The starting design was a 64-residue minibinder set against a DUF2726 domain-containing protein from Escherichia.

Target sequence: MTNRERFFFNLVYNEFHHEFFIFSQVRMVDIIIPIFDKNTQYNSYIKAFRSISQYHIDFLIVDKTNFSIVCAIELDDYSHDLPDRIKRDNKINRIFKFTGITLLRSRKTTELLNKVRYYIRYYDVK

Starting binder sequence: QKEKEKVKAKFKKAQAKYKEQAKKAKEKYKKMKESGGDEDEEEEEAAFKLAVPGPLFRNILSLV

Computed backbone of the complex, before any changes:
């Protein structure tokens, strides 16, 4: 975890740890897996699994009361301007959208913290 | 010991929610496949569902 990510983790932890579990460096495959049956559709399953098996998510917020995933969080850096990284980021964004998990991302720590704050307020109202 | 039992009960309840969300994701994928057929990258990205997060749950249990 980078120093930027550690700093951001501490900001989120200090504000939210009473009500939420906050995980860092979460393997994407720990929360998102292929829809295929591993036993009867193995080739499709393993192809889809391998397409995301190397990905990590910077942070994951989980509600302490009901253990629901509230949101995933990505603190981006300048490498996300590279064409291959843009394609990868769009893929990840669409996968999260299809699964229904909210993914919050920004290159600016203050902006991202505000996105987390606003989203959690909406979540609490629900 | 009492706290661990509370955490396990909450997780069992949450597992039902995760399974329901996974069922919806599978239904969404089926609808997309029926309407669009074998479309490119969009179909591949729709082929995912929410997992029951066992490793995260075990991490939580170790803290209780």
């Amino acid at each position: 975890m980078t120093n930027r990510e550690r700093f951001f983790f501490n900001l989120v932890y200090n504000e939210f740890h009473h009500e939420f579990f906050i995980f860092s460096q979460v393997r994407m495959v720990d929360i998102i897996i292929p829809i295929f049956d591993k036993n009867t559709q193995y080739n499709s399953y393993i192809k889809a699994f391998r397409s995301i098996s190397q990905y990590h998510i910077d942070f994951l917020i989980v509600d302490k009361t009901n253990f629901s995933i509230v949101c995933a969080i990505e603190l981006d850096d300048y490498s996300h301007d590279l064409p291959d990284r843009i394609k990868r980021d769009n893929k990840i964004n669409r996968i999260f959208k299809f699964t229904g998990i909210t993914l919050l991302r920004s290159r600016k720590t203050t902006e991202l913290l505000n996105k987390v704050r606003y989203y959690i307020r909406y979540y609490d109202v629900k | 010991q009492k706290e661990k039992e509370k955490v396990k009960a909450k997780f069992k309840k949450a597992q039902a929610k995760y399974k329901e969300q996974a069922k919806k994701a599978k239904e969404k994928y089926k609808k997309m496949k029926e309407s669009g057929g074998d479309e490119d990258e969009e179909e591949e990205e729709a082929a995912f569902k929410l997992a029951v997060p066992g490793p995260l749950f075990r991490n939580i249990l170790s803290l209780v």

The structures and binding effects here were all computed, not measured, and may be mistaken.

The binder's first helix lay across target Phe67 and reached target Ile35, Phe36 and Phe98, while its second helix met the target helix bearing Arg94. Binder residues 47 to 51, a short strand and its flanks, made backbone hydrogen bonds to target Ile35, Ile33 and Ile31. The third helix rested on target Phe21, Phe23, Asp30 and Phe67.

Trial 1 was F48I, and the mutant was predicted to bind more loosely than the starting design. On the binder's strand, Phe48 had nestled among target Ile32, Ile33, Pro34, Ala48, Ile52 and Ile95. With isoleucine, the binder could not be placed reliably. The shorter, branched side chain probably could not fill this hydrophobic pocket. Phe48 stayed.

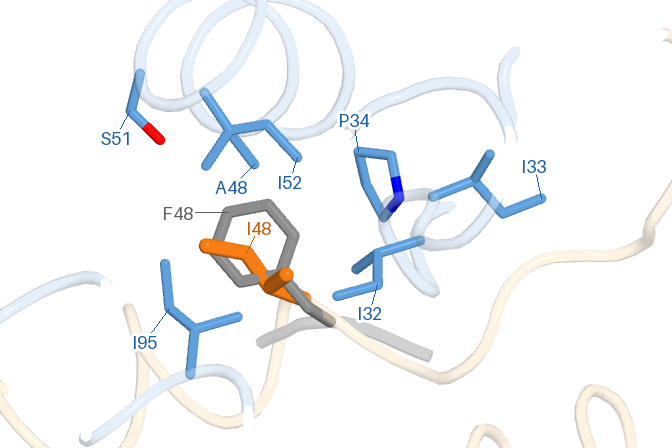
F48I beside target Ile32, Ile33, Pro34, Ala48, Ile52 and Ile95, with the old side chain gray, the new one orange and the target's residues blue. These views use one predicted model apiece and draw its polar contacts as dashes; the discussion ignores those that don't recur across predictions.

In trial 2, K28R likely made a tighter binder, going by the prediction. From the first helix, both lysine and arginine leaned on target Phe98 and hydrogen-bonded to its backbone, so the contacts did not explain the gain. The flat guanidinium group may suit that spot better. This became the working design.

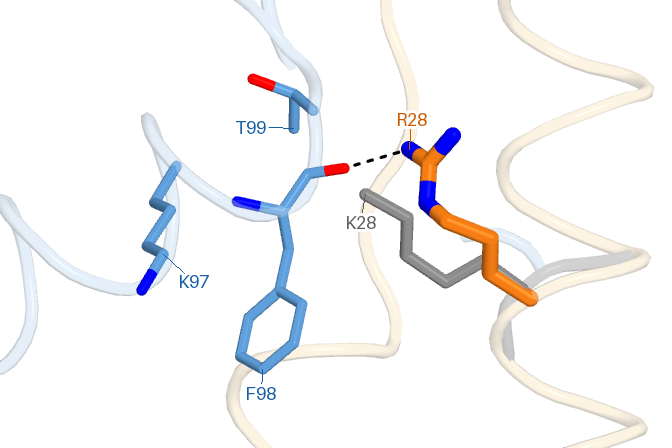
K28R with target Lys97, Phe98 and Thr99.

Trial 3, F11H, came out as a predicted setback. Phe11, in the first helix, had rested against target Phe67, and the histidine version yielded no dependable binding geometry. A polar ring was presumably a poor partner for that greasy surface. The change was dropped.

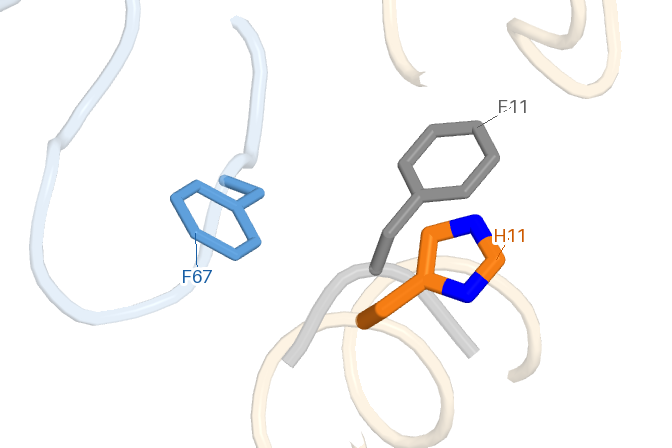
F11H with target Phe67.

Trial 4, V52I, looked like a wash in the modelling. Val52, in the loop after the binder's strand, had only grazed target Asp30, and isoleucine made no lasting contact. The extra carbon apparently had nothing to engage, and valine was kept.

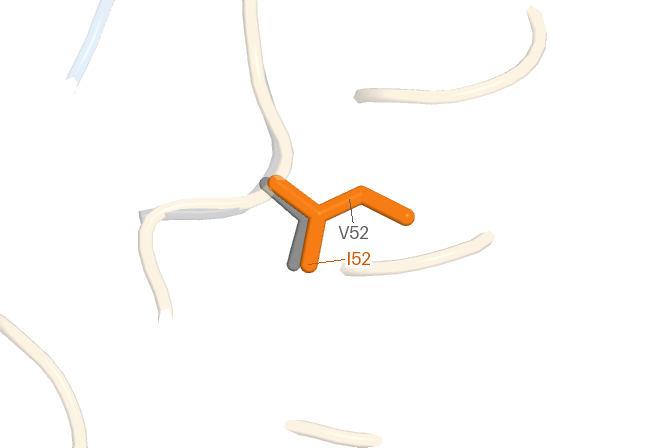
V52I, with no target residue near enough to be drawn.

Trial 5 paired L50P with A51I, and the pair was expected to bind more loosely than the working design. Pro50 kept leucine's contact with target Ile101 and added target Thr99. Ile51 held the backbone bond to target Ile31 but lost touch with target Ile33, as did binder Phe48. Proline may have distorted the binder's strand, though neither change was tested alone. Both were set aside.

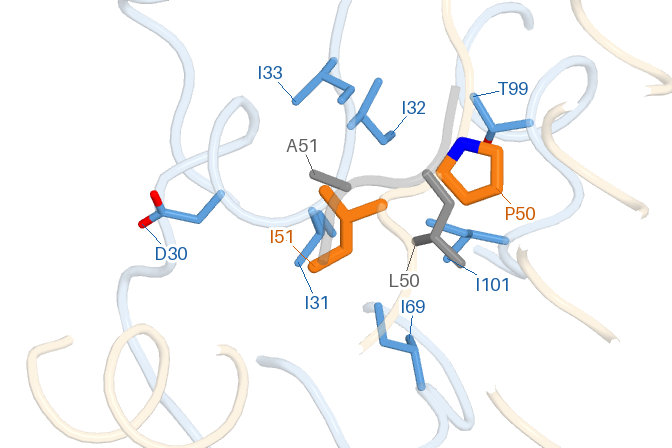
L50P and A51I near target Ile31, Ile33, Thr99 and Ile101.

In trial 6, K10P likely made a looser binder in the model. Proline still touched target Phe67, as lysine had, while binder Tyr18 traded its packing against target Ile69 for a backbone-directed hydrogen bond. Proline has no amide hydrogen to donate, so strain in the first helix was a plausible cause. Lys10 stayed.

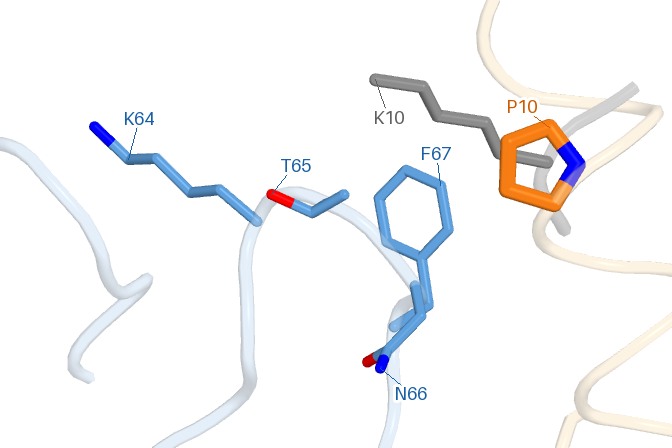
K10P with target Lys64, Thr65, Asn66 and Phe67.

Trial 7 combined K10N and A14I, for a predicted setback. Asn10 stayed on target Phe67 and added a hydrogen bond to the backbone of target Thr65. Position 14, a turn further along the helix, moved from target Phe67 to Ser68. Binder Tyr18 lost its bond to the backbone of target Phe67 and gained one to that of target Ile69. These mixed shifts singled out neither change, and neither was kept.

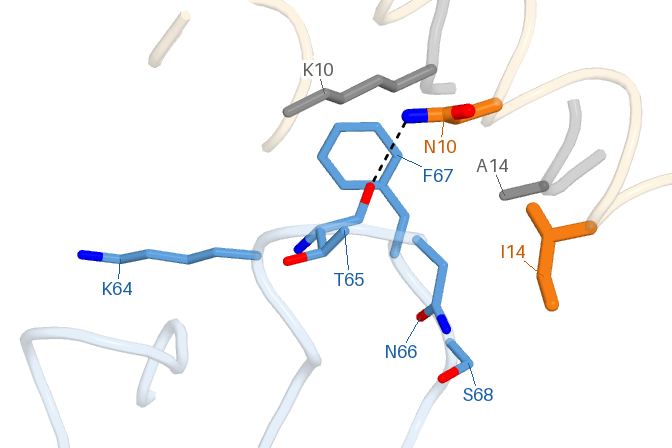
K10N and A14I along target Lys64 to Ser68.

Trial 8, A14H, looked like a large step backward in the prediction. Ala14 had sat against target Phe67, and with histidine no trustworthy complex emerged. A rigid, polar ring may have been hard to accommodate where the helix passed so close to the target. It was discarded.

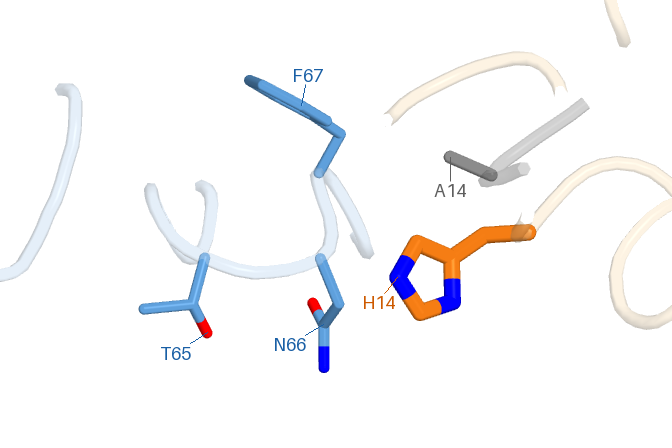
A14H with target Thr65, Asn66 and Phe67.

Trial 9 brought E45A and P55R, and this variant was predicted to bind more tightly. In the second helix, Ala45 gave up glutamate's salt bridge to target Arg94 and its contact with target Lys91, but still met target Arg94, Ile95 and Phe98. In the third helix, Arg55 formed a salt bridge with target Asp30, which proline had merely touched, although it also came near the like-charged target Arg27. The new ion pair or the leaner side chain could have helped. Both changes entered the working design.

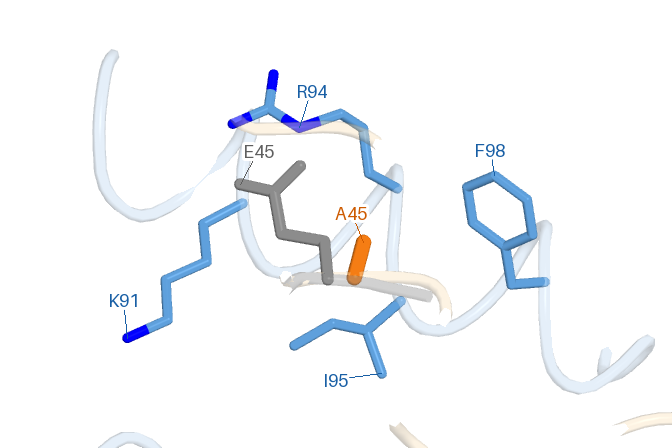
E45A with target Lys91, Arg94, Ile95 and Phe98.

In trial 10, F11I likely made a tighter binder, as modelled. Isoleucine lay against target Phe67 just as phenylalanine had, leaving no obvious explanation in the contacts. Taken with the histidine result, this suggested that the site wanted a nonpolar side chain but did not need a ring. Ile11 was carried forward.

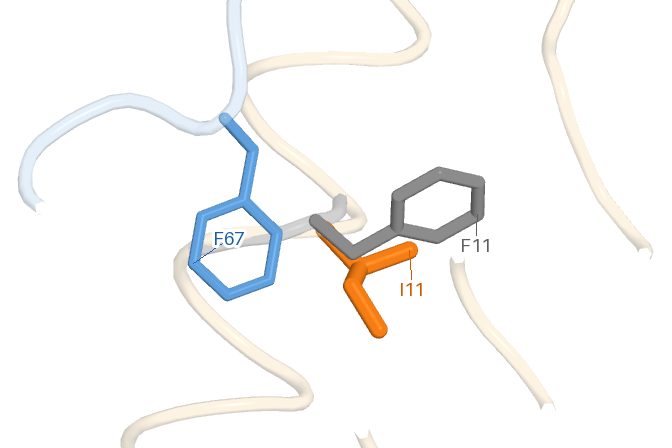
F11I with target Phe67.

Trial 11, N59R, amounted to a neutral change in predicted binding. Asn59, in the third helix, had no persistent partner, whereas arginine reached target Phe23. That contact seemed to be worth little by itself, and the working design kept asparagine.

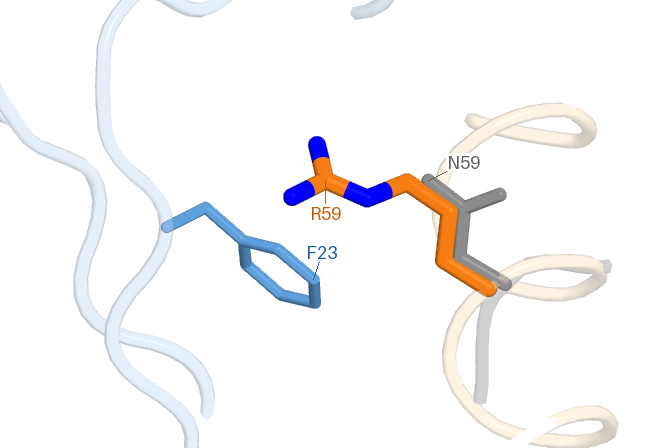
N59R with target Phe23.

Trial 12 joined A14I, A51I, P53S and N59R, and the set looked like an improvement in the modelling. Ile14 settled on target Ser68, where alanine had only brushed target Asn66 and Phe67. Ile51 kept alanine's contacts with target Ile31 and Ile33 and added target Asp30. Loop residue Pro53 had scarcely reached the target, but Ser53 hydrogen-bonded to both the backbone and the side chain of target Asp30. Arg59 met target Phe23 and bonded to the backbone of target Ser24.

Serine offers an amide hydrogen and a hydroxyl that proline lacks, which made it an attractive explanation, but its effect was not isolated. Ile14 and Ile51 had each appeared in a losing pair, so their value may have depended on their neighbours. All four changes were adopted.

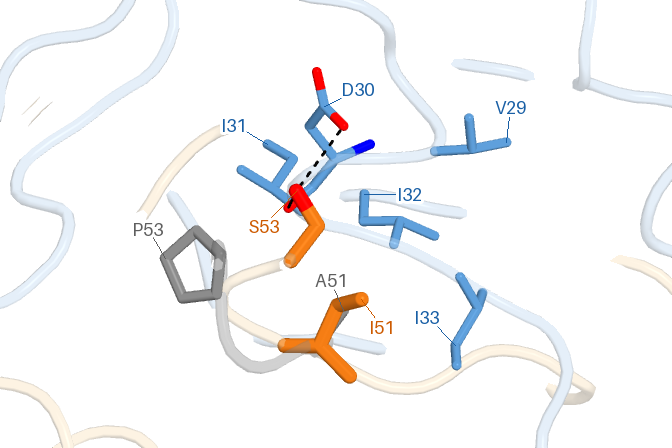
A51I and P53S along target Val29 to Ile33.

Trial 13 introduced F48M, S53H, R55N and R59W, which together were predicted to bind far more loosely. Met48 stayed in the pocket but lost target Ile33. His53 kept only the backbone-to-backbone bond out of serine's hydrogen bonds to target Asp30. Asn55 bonded to that aspartate but carried no positive charge, and Trp59 touched target Phe23 without arginine's bond to target Ser24. Several small losses may have added up. None of the changes was retained.

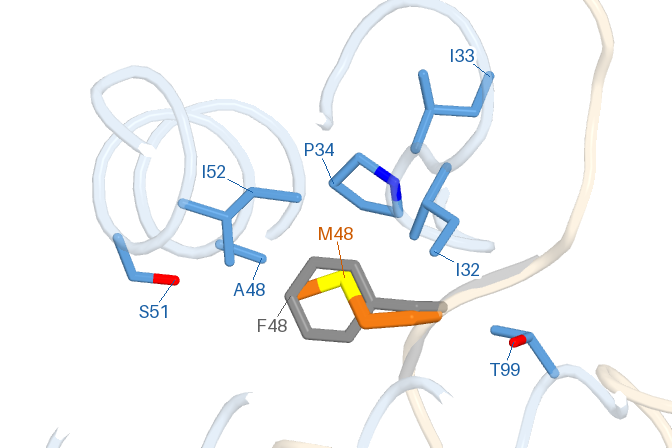
F48M among target Ile32, Ile33, Pro34, Ala48 and Ile52.

In trial 14, L56I likely made a looser binder, according to the model. From the third helix, Leu56 had reached target Phe23 and Leu60, while isoleucine met target Asp30 instead. Branching closer to the backbone apparently exchanged a well-matched hydrophobic contact for a poorly matched charged one. Leu56 stayed.

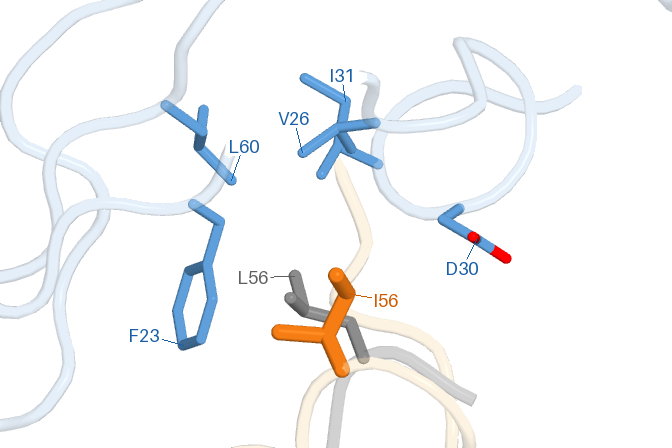
L56I with target Phe23, Asp30 and Leu60.

Trial 15 made K10M, R28V, S53N and R59Y, and the computed result was a large setback. Met10, Val28 and Tyr59 still touched target Phe67, Phe98 and Phe23, respectively, but lost their predecessors' hydrogen bonds to the backbones of target Thr65, Phe98 and Ser24. Asn53 let go of target Asp30 altogether. The shared loss of polar anchors probably mattered, though the blame could not be divided. The set was rejected.

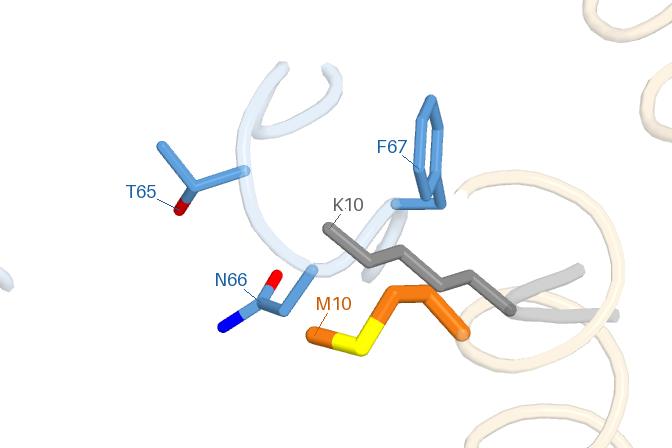
K10M with target Thr65, Asn66 and Phe67.

Trial 16, K49R, looked like a wash for predicted binding. Arginine preserved the strand's backbone bond to target Ile33 and its contacts with target Ile33 and Ile35, losing that with target Pro34. Either long side chain seemed able to cover those isoleucines, and Lys49 remained.

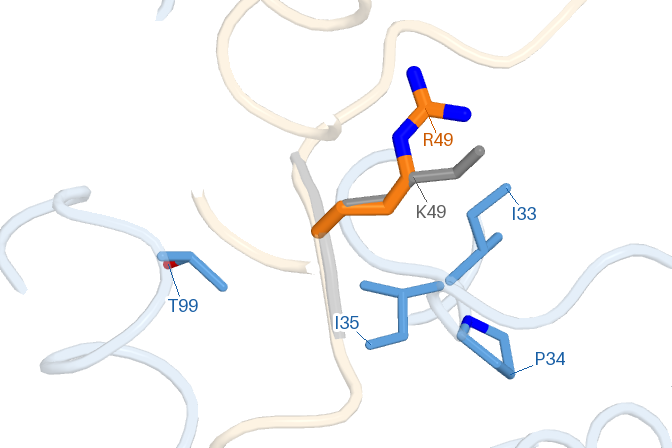
K49R with target Ile33, Pro34 and Ile35.

Trial 17 combined K10R, I14V, A46P and L56I, and the variant was expected to bind far more loosely. Arg10 kept the bond to target Thr65 and spread onto target Asn66, while Val14 shifted from target Ser68 to Phe67. Pro46 touched target Phe98 as alanine had, but may have disturbed the end of the second helix. Ile56 again left target Phe23 and Leu60 for Asp30. Having been unfavorable alone, it probably explained part of the loss. The working design stood.

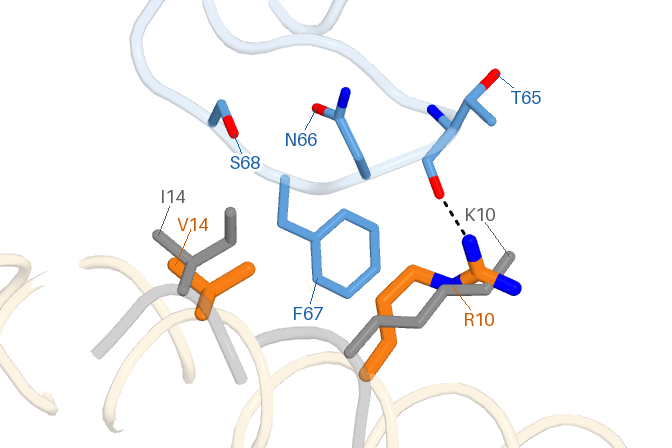
K10R and I14V along target Thr65 to Ser68.

In trial 18, I11W with L63Q likely made a looser binder, on the computed evidence. Trp11 only skimmed target Phe67, where isoleucine had sat firmly, perhaps because it was too bulky to fit. Gln63, in the third helix, kept leucine's contacts with target Phe21 and Phe23 but put a polar amide against those rings. Either could have been costly, and both were dropped.

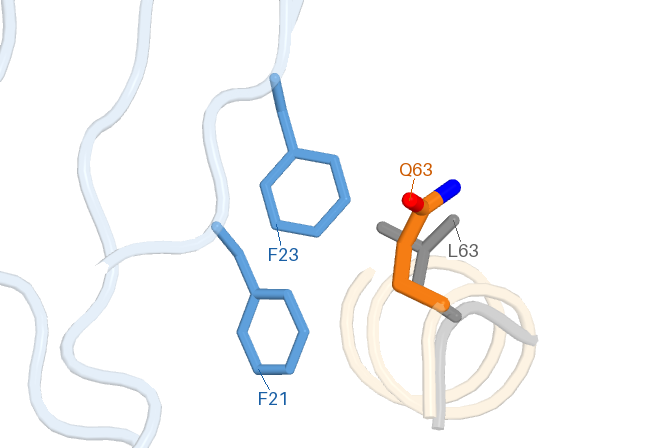
L63Q with target Phe21 and Phe23.

The best design overall was the one from trial 12, carrying F11I, A14I, K28R, E45A, A51I, P53S, P55R and N59R. It was predicted to bind far better than the starting design, with a confidently modelled interface.

Final binder sequence: QKEKEKVKAKIKKIQAKYKEQAKKAKERYKKMKESGGDEDEEEEAAAFKLIVSGRLFRRILSLV

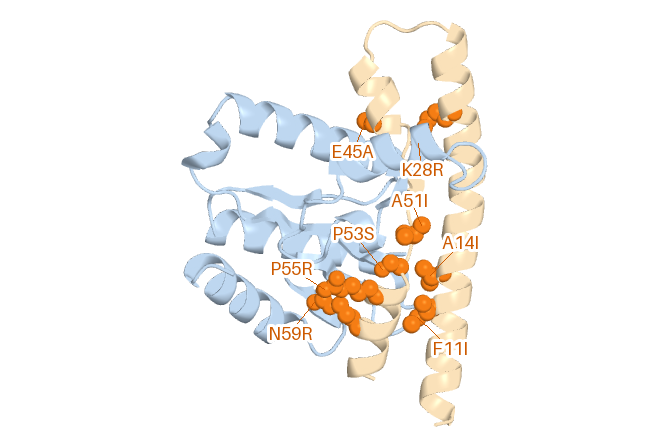
The whole final complex, with the target pale blue, the binder pale orange and the side chains that differ from the start as orange spheres.

The predictions favored a binder whose strand region bonded to the backbones of target Ile31, Ile33 and Ile35, with phenylalanine at binder position 48 filling the adjacent hydrophobic pocket. Target Phe67 was best served by a compact nonpolar residue, isoleucine, at binder position 11. Target Phe23 and Leu60 favored leucine over isoleucine at binder position 56, and target Phe98 favored arginine at binder position 28.

With less certainty, since they were tested in groups, the predictions also favored binder Ser53 and Arg55 at target Asp30, isoleucines at binder positions 14 and 51, a small residue at 45 and leucine at 63. Binder Lys10 and Arg59 supplied hydrogen bonds to the target backbone, although Arg59 alone had been neutral. Binder positions 49 and 52 tolerated conservative swaps without gain. The choices to avoid were histidine at binder position 11 or 14, isoleucine at 48 or 56, proline at 10 and possibly at 46 or 50, and combinations that stripped hydrogen bonds from around the hydrophobic contacts.